# Side-chain swaps in a minibinder against a Nostoc C1q domain-containing protein

A phenylalanine on a strand near the target's C-terminus stood out at this site, with an isoleucine, a tyrosine and a tryptophan on nearby strands and charged residues among them. The target was a C1q domain-containing protein from an unclassified Nostoc, and the 63-residue minibinder met it with two helices. None of these binders was made or assayed, so every structure and outcome here is a prediction.

Target sequence: MPLFQTVSGTSIQYIQLLDSRSSGTQGGSFTANAWSPRPINTIATDETGLVTLSTNTFVLPAGKYWLDCKAAFYLGNAQRLRLQNTTDNTTILLGMSVWNFVSASDFINTLSGMFTISAAKNLQIQYRVNSTNLQSPNLGDATSFSVNEIYLMADLFKLS

Starting binder: MELTPEEEREIEEAADRWVDRWVALQEPDLADYTKEQRDEIRAQARSSMVESLQELVLDDKAQ

The predicted pose of the binder on its target:
Amino acid sequence: MPLFQTVSGTSIQYIQLLDSRSSGTQGGSFTANAWSPRPINTIATDETGLVTLSTNTFVLPAGKYWLDCKAAFYLGNAQRLRLQNTTDNTTILLGMSVWNFVSASDFINTLSGMFTISAAKNLQIQYRVNSTNLQSPNLGDATSFSVNEIYLMADLFKLS
Amino acid sequence: MELTPEEEREIEEAADRWVDRWVALQEPDLADYTKEQRDEIRAQARSSMVESLQELVLDDKAQ
């Protein structure tokens, strides 16, 4: 039998998660003054075949990741995102500080960074706002262009 | 520390898969652009993602 050497190579696997709604459907109201899950209802792609999604919570296998996440906010005043490991109750990434004071427009908050998890973990993308102005477009206002509304887009890349 | 040709290929291919999906999500907003403008928008988005993936791979090699 031929001698086999291990061949080390890098493989990048792409995962995309969305909050996707039918055209005209608004994103929903905030829960204020507490870290709360952003809705996530769609696995648009999963090249690992191992991601699961239930009740705004996704499970990622162990590995090293890059996350790029964008999410719509309307009138949150102080607004932040974080990536939370809900299995261990630890914050993995913390997003930029943003204020949204102007009515009748959405703002996009971002969350990005590298992270490593050593075992499969339950994760959420969470938001926190200090607004008391709770309205149905808080988590995104509809454009109504006869295509799905997208209020959160999370792109993850996993090294194998 | 440098990227190998294999790593560069993996990065480029992952960026391609991402940008195809990103462009599909932008289609309603891109309808009024010329093909040349859409190609440039695609190229800029792709290049930005390539840079991010390069950072990911280089960070892993440094570990």

Each mutant was built on, and compared with, the working design, meaning the best binder up to that point. Swaps always refer to binder residues.

## 1. R17->E, L25->A, D60->N

With these swaps, the binder appeared to bind far less tightly in the model. On helix 1, R17 had formed a salt bridge with target E47 and hydrogen-bonded to the target's I12 backbone, while L25 touched target M153. On helix 2, D60 had rested against target K64 and L159. The mutant had no reliable docking. Placing a glutamate opposite E47 plausibly hurt, though the other swaps may have contributed.

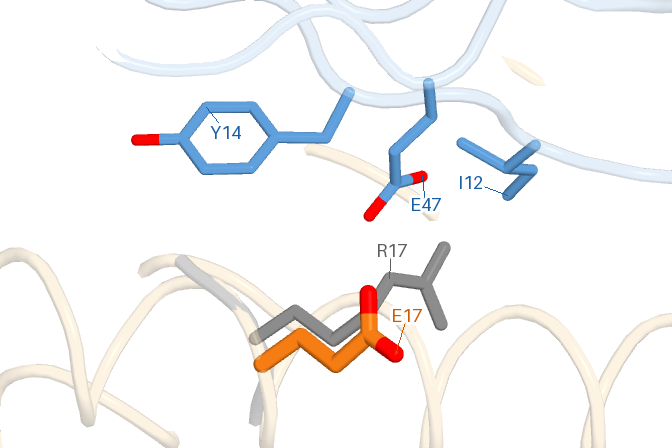
R17->E laid onto the earlier design's pose near target I12, Y14 and E47, with the old side chain gray, the new one orange and target residues blue. Dashes in these pictures mark polar contacts in a single prediction; a bond that most other predictions lack is treated as absent in the text.

## 2. R21->E, L53->M, L56->H

Against the working design, this trio was predicted to lose heavily on binding. R21 had stretched across target Y14, Q16, A44 and T45, hydrogen-bonding to the A44 backbone. L53 had covered target F157, and L56 had nestled among target K64, W66, M114 and L159. No placement was convincing. Glutamate cannot donate arginine's hydrogen bond, and histidine is rather polar for L56's surroundings, so either could have mattered.

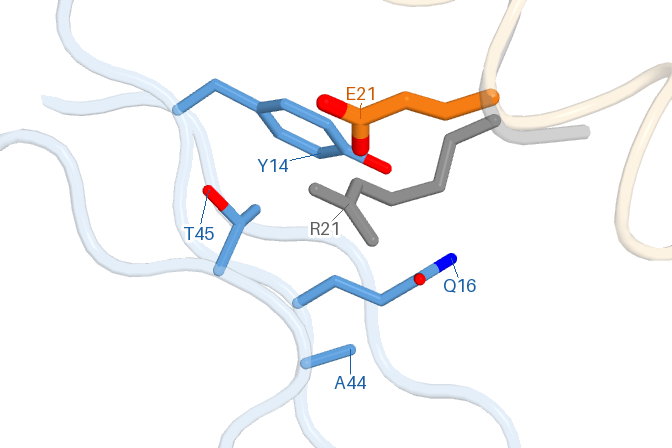
R21->E laid onto the earlier design's pose beside target Y14, Q16, A44 and T45.

## 3. L53->I

Our calculations indicated that L53->I strongly disfavored complex formation. Leucine had met the ring of target F157, whereas the isoleucine mutant could not be docked with confidence. Both are hydrophobic and equal in size, so shape was the likely issue: isoleucine branches closer to the backbone.

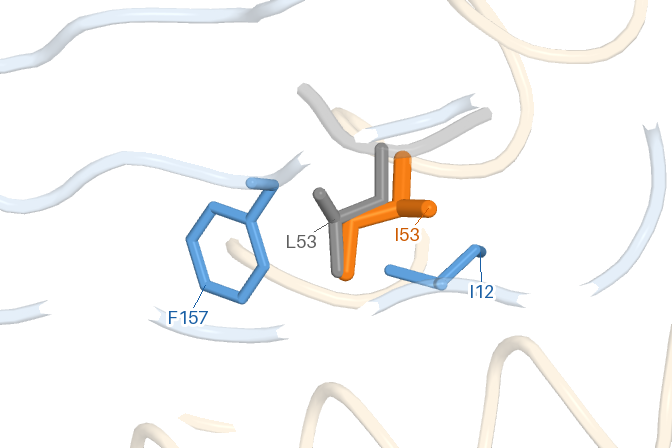
L53->I with target I12 and F157.

## 4. A14->V, W18->F, E55->V

This combination gave a much looser predicted binder. A14 had fitted against target I12 and F157. W18 had lain across target Y14, D155 and F157, donating a hydrogen bond to D155, while E55 only grazed target W66 and M114. The mutant's position was uncertain. Crowding at 14 or a smaller, wholly nonpolar ring at 18 might explain the loss.

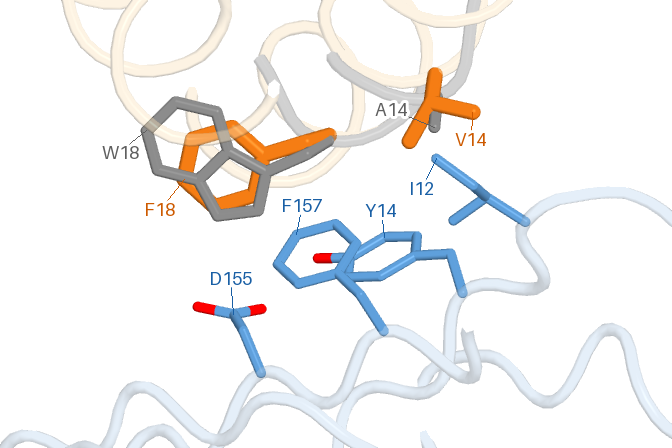
W18->F and A14->V with target I12, Y14, D155 and F157.

## 5. E10->Q, A14->V, R21->G

With these three swaps, predicted affinity was lowered, and no dependable complex emerged. E10 had only brushed target T10, S11 and I12. Valine again added bulk near target I12 and F157, while glycine erased the side chain that had reached target Y14 and Q16. Glycine also tends to destabilize helices.

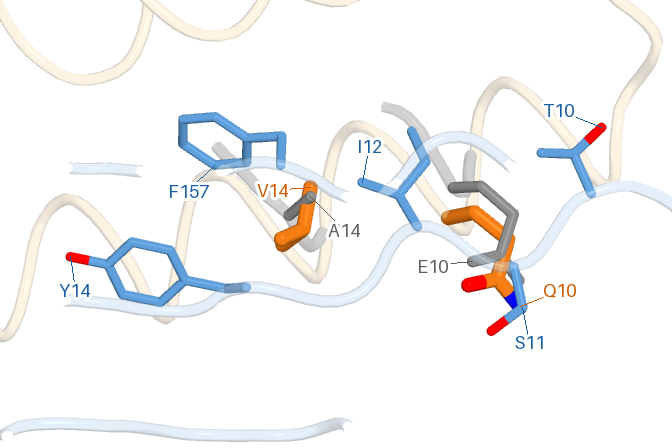
A14->V and E10->Q with target T10, S11, I12, Y14 and F157.

## 6. L25->N, M49->F

For this mutant, computed affinity fell sharply, and the binding mode was unresolved. L25 had made a nonpolar contact with target M153, a poor partner for asparagine. M49 had leaned on target F157, where a rigid ring may have fitted worse than flexible methionine.

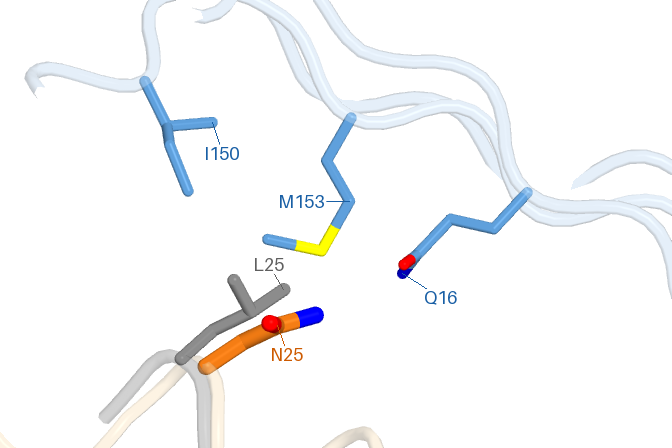
L25->N laid onto the earlier design's pose near target Q16, I150 and M153.

## 7. E10->L

With E10->L, the binder appeared to bind about as tightly in the model. Glutamate had skimmed target T10, S11 and I12, and leucine settled more firmly against T10. That contact brought no evident benefit, and the swap was not kept.

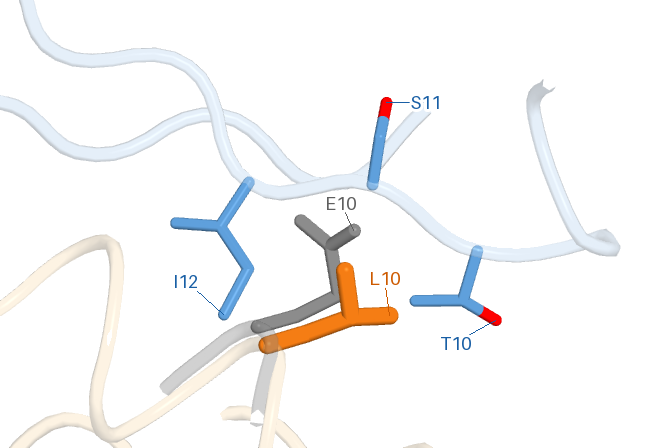
E10->L with target T10, S11 and I12.

## 8. R21->T, E55->R, D60->E

Against the working design, this set likely lost on binding, and its predicted orientation was unreliable. Threonine was probably too short to span target Y14, Q16, A44 and T45 as R21 had. However, the charge also flipped at 55, near target W66, and the acid beside target K64 grew longer, so the cause remained open.

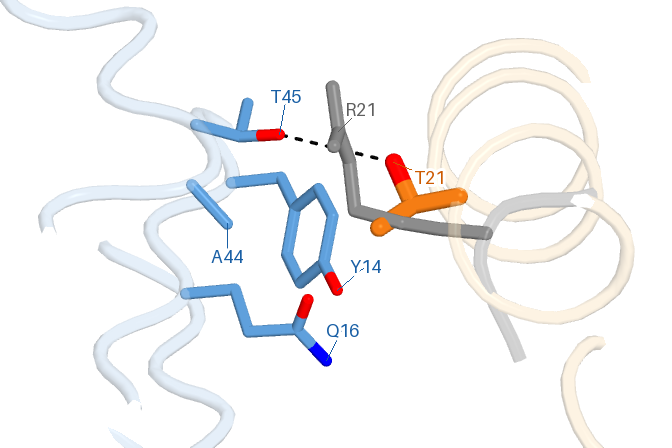
R21->T with target Y14, Q16, A44 and T45.

## 9. V57->N

Our calculations indicated that V57->N weighed heavily against complex formation, leaving no credible docking. V57, on helix 2, had made only glancing contact with target T10, I12 and L159, which hardly explained so large a loss. Asparagine may have disturbed the helix or its nonpolar surroundings.

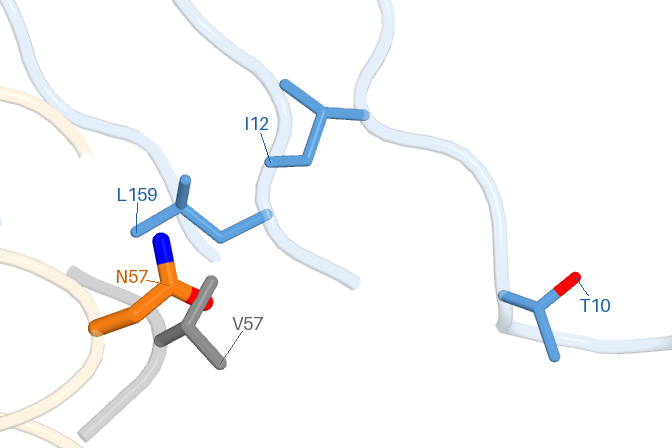
V57->N with target T10, I12 and L159.

## 10. E7->H, R21->Q, Q63->W

These swaps produced a looser predicted binder with no well-defined placement. E7 had been marginally in touch with target T10, as had Q63, on the terminal loop, with target K64. R21 had been far more involved, making glutamine's shorter reach toward target A44 the leading, though unproven, suspect.

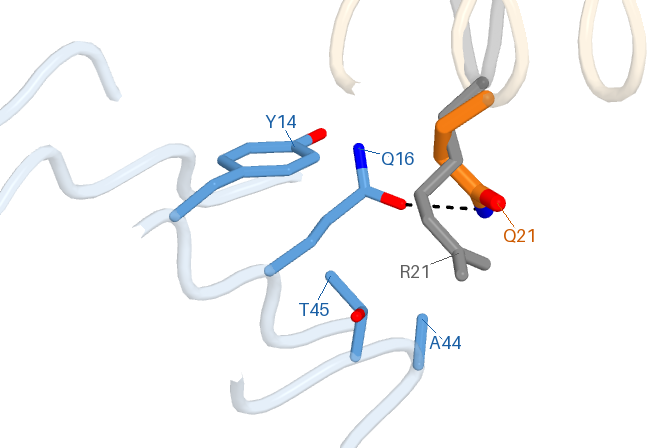
R21->Q with target Y14, Q16, A44 and T45.

## 11. E55->R, D60->N

With this pair, modelled affinity was greatly lowered, and the docking was doubtful. E55 had sat at the fringe of target W66 and M114, and D60 against target K64 and L159. Both swaps made helix 2 more positive, which may have been unwelcome near K64.

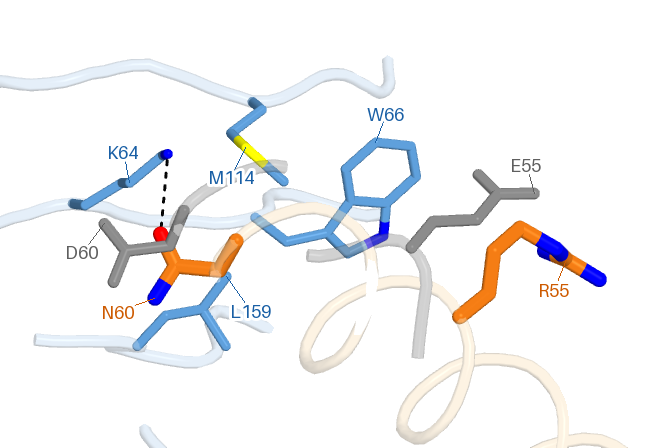
D60->N and E55->R with target K64, W66, M114 and L159.

## 12. D59->E

For the D59->E mutant, predicted affinity dropped steeply. D59 had formed a salt bridge with target K64 while touching target M114, but the mutant yielded no trustworthy complex. Since the charge was preserved, the extra methylene presumably upset the geometry.

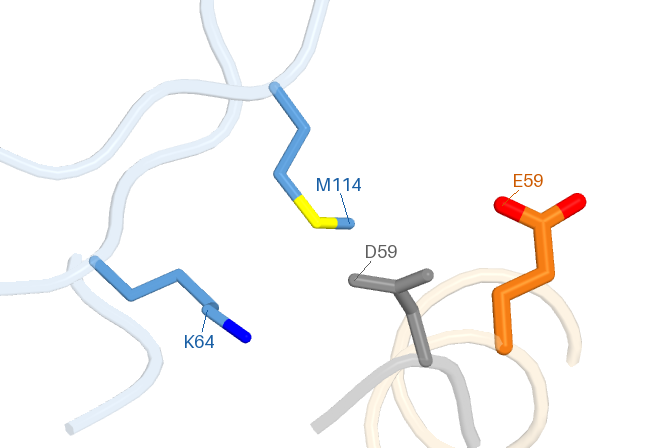
D59->E with target K64 and M114.

## 13. E10->K

With E10->K, the binder appeared to bind far more weakly and found no clear seat in the model. The faint contacts of E10 with target T10, S11 and I12 did not account for this. Leucine had been tolerated, so gaining a positive charge seemed a likelier problem than losing the negative one.

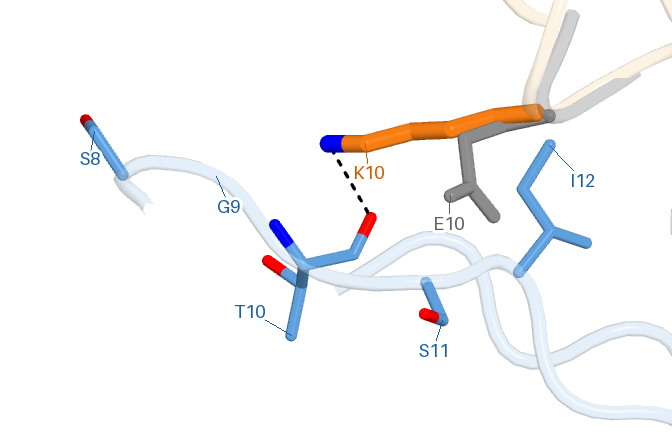
E10->K with target S8, G9, T10, S11 and I12.

## 14. E55->A, L56->M

Against the working design, this pair likely won on predicted binding, and both swaps were carried forward. M56 kept leucine's contacts with target K64, W66 and L159, and traded target M114 for Y65. A55 still grazed M114 but no longer W66. On helix 1, E6 gained a hydrogen bond to target S8 and E7 closed on target T10, while R21 lost its bond to the target's A44 backbone. Methionine's reach and alanine's preference for helices could each have helped.

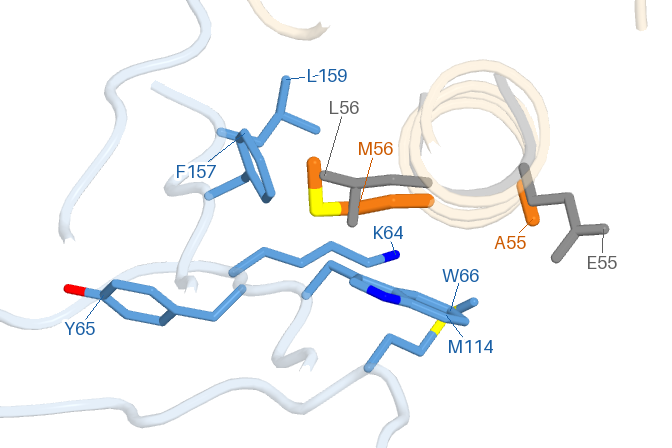
L56->M and E55->A with target K64, Y65, W66, M114, F157 and L159.

## 15. E10->F, R17->W

Our calculations indicated that these swaps strongly disfavored binding, with no convincing arrangement of the chains. Tryptophan could not reproduce R17's salt bridge with target E47 and may have lost the hydrogen bond to the target's I12 backbone too. Phenylalanine also added bulk near target T10.

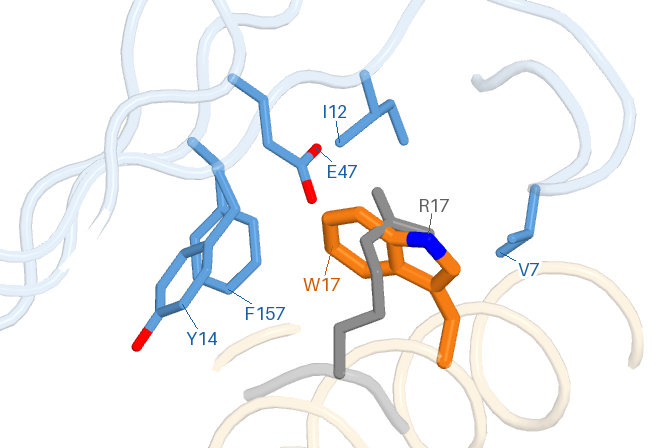
R17->W with target V7, I12, Y14, E47 and F157.

## 16. W18->Y

W18->Y gave a much tighter predicted binder and became the working design. Tyrosine kept the contacts with target Y14, D155 and F157, although the hydrogen bond to D155 disappeared. R21 regained its bond to the target's A44 backbone, L25 reached target L18 and M49 reached target D68, while E6 let go of target S8. The smaller ring may have let the helices seat better. Phenylalanine had fared poorly here, but alongside other swaps, so the hydroxyl's role was unclear.

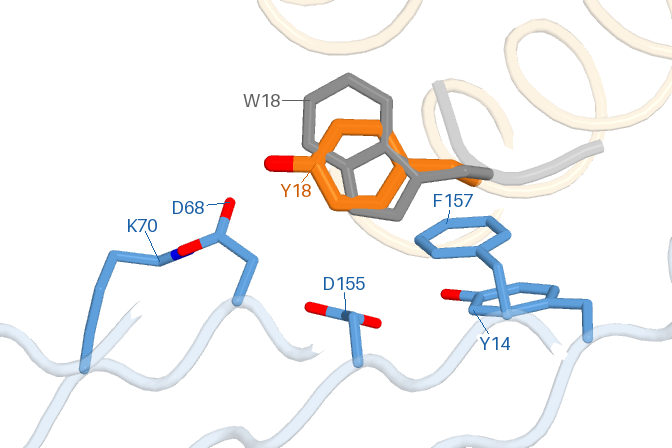
W18->Y with target Y14, D68, K70, D155 and F157.

## 17. R21->N, A55->T

With this pair, predicted affinity was lowered substantially. N21 hydrogen-bonded to target Y14 and Q16 but fell short of A44 and T45, and T55 made no lasting target contact. D60 gained a salt bridge with target K64, yet A14 and Y18 both lost target F157, and Y18 lost D155 too. The new polar bonds apparently could not repay the lost packing.

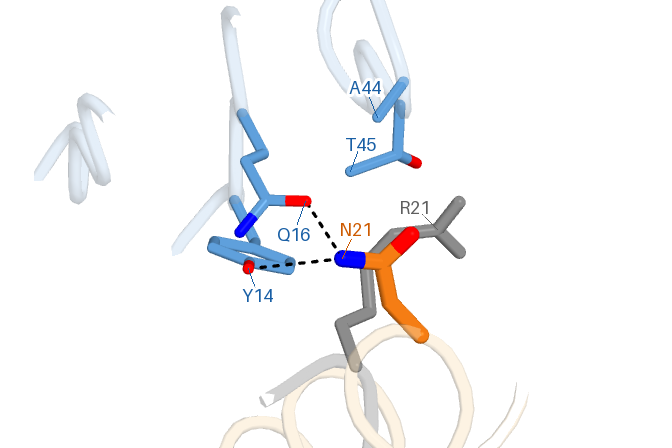
R21->N with target Y14, Q16, A44 and T45.

## 18. Y18->H, A55->E, M56->L

For this mutant, computed affinity fell a long way, and no placement was secure. Positions 55 and 56 reverted to their starting residues, undoing the pair that had brought contact with target Y65. Histidine also offered target Y14 and F157 a smaller, more polar ring than tyrosine, so both changes may have cost something.

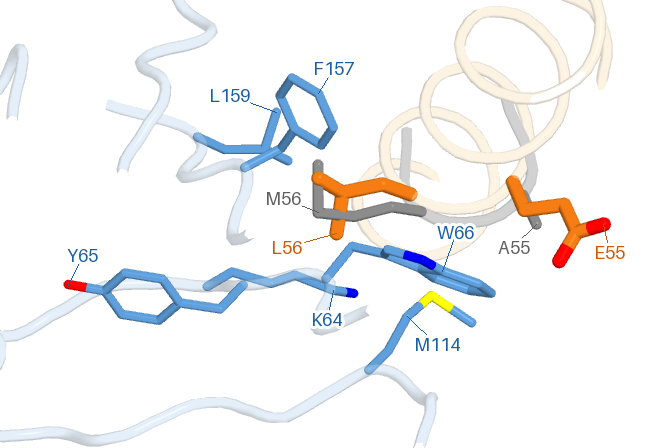
M56->L and A55->E with target K64, Y65, W66, M114, F157 and L159.

## 19. R9->K, E10->A, W22->Y

With these helix 1 swaps, the binder appeared to bind more tightly in the model, and all three were kept. Neither R9 nor K9 held a target contact, and A10 touched target T10 as E10 had by then. Y22 gave up tryptophan's light touch on target M153, and A14 lost target F157. These contacts did not explain the gain.

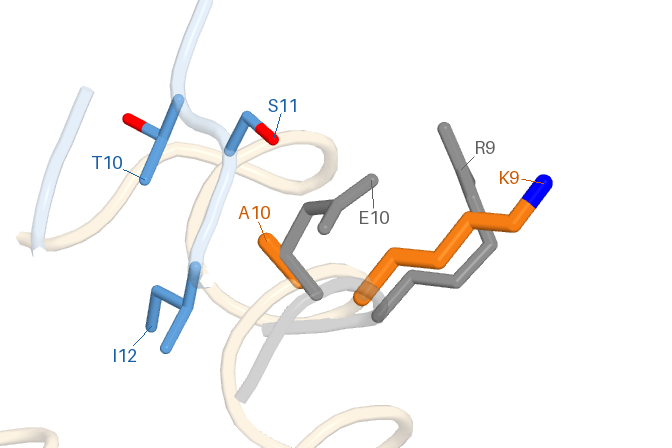
E10->A and R9->K with target T10, S11 and I12.

## What the predictions favor

Mutant 19 was the best overall, with a confidently modelled interface and far better predicted binding than the start. It carried R9->K, E10->A, W18->Y, W22->Y, E55->A and L56->M.

Final binder: MELTPEEEKAIEEAADRYVDRYVALQEPDLADYTKEQRDEIRAQARSSMVESLQAMVLDDKAQ

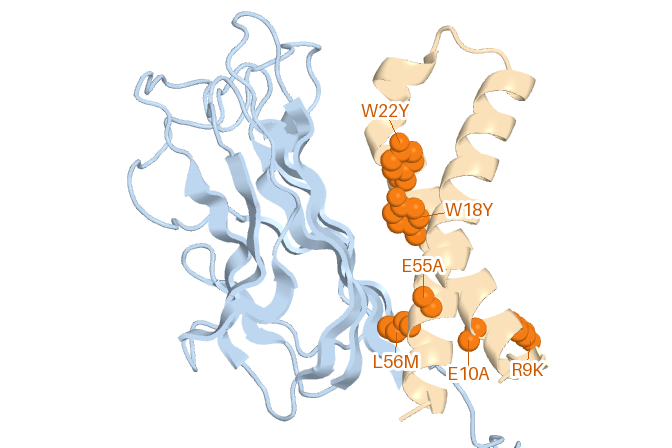
The final complex, with the target pale blue, the binder pale orange and side chains that differ from the start as orange spheres.

The predictions favored covering target F157 with well-fitted side chains: tyrosine at binder position 18, which also met target Y14 and D155, plus M49 and L53. Small A14 sat against target I12, and nonpolar L25 against target L18, I150 and M153. Methionine at 56, introduced with alanine at 55, suited the patch around target W66 and L159.

Around this core, they favored R17 for target E47, long R21 across target Y14, Q16 and T45, and D59 for target K64, with D60 alongside. Every mutant that replaced R17, R21 or D60 did worse in the models, though always with other swaps present.

The clearest swaps to avoid, each predicted to be very costly alone, were E10->K, L53->I, V57->N and D59->E. Matching hydrophobicity or charge was not enough here, and the models also seemed to demand the right length and branching.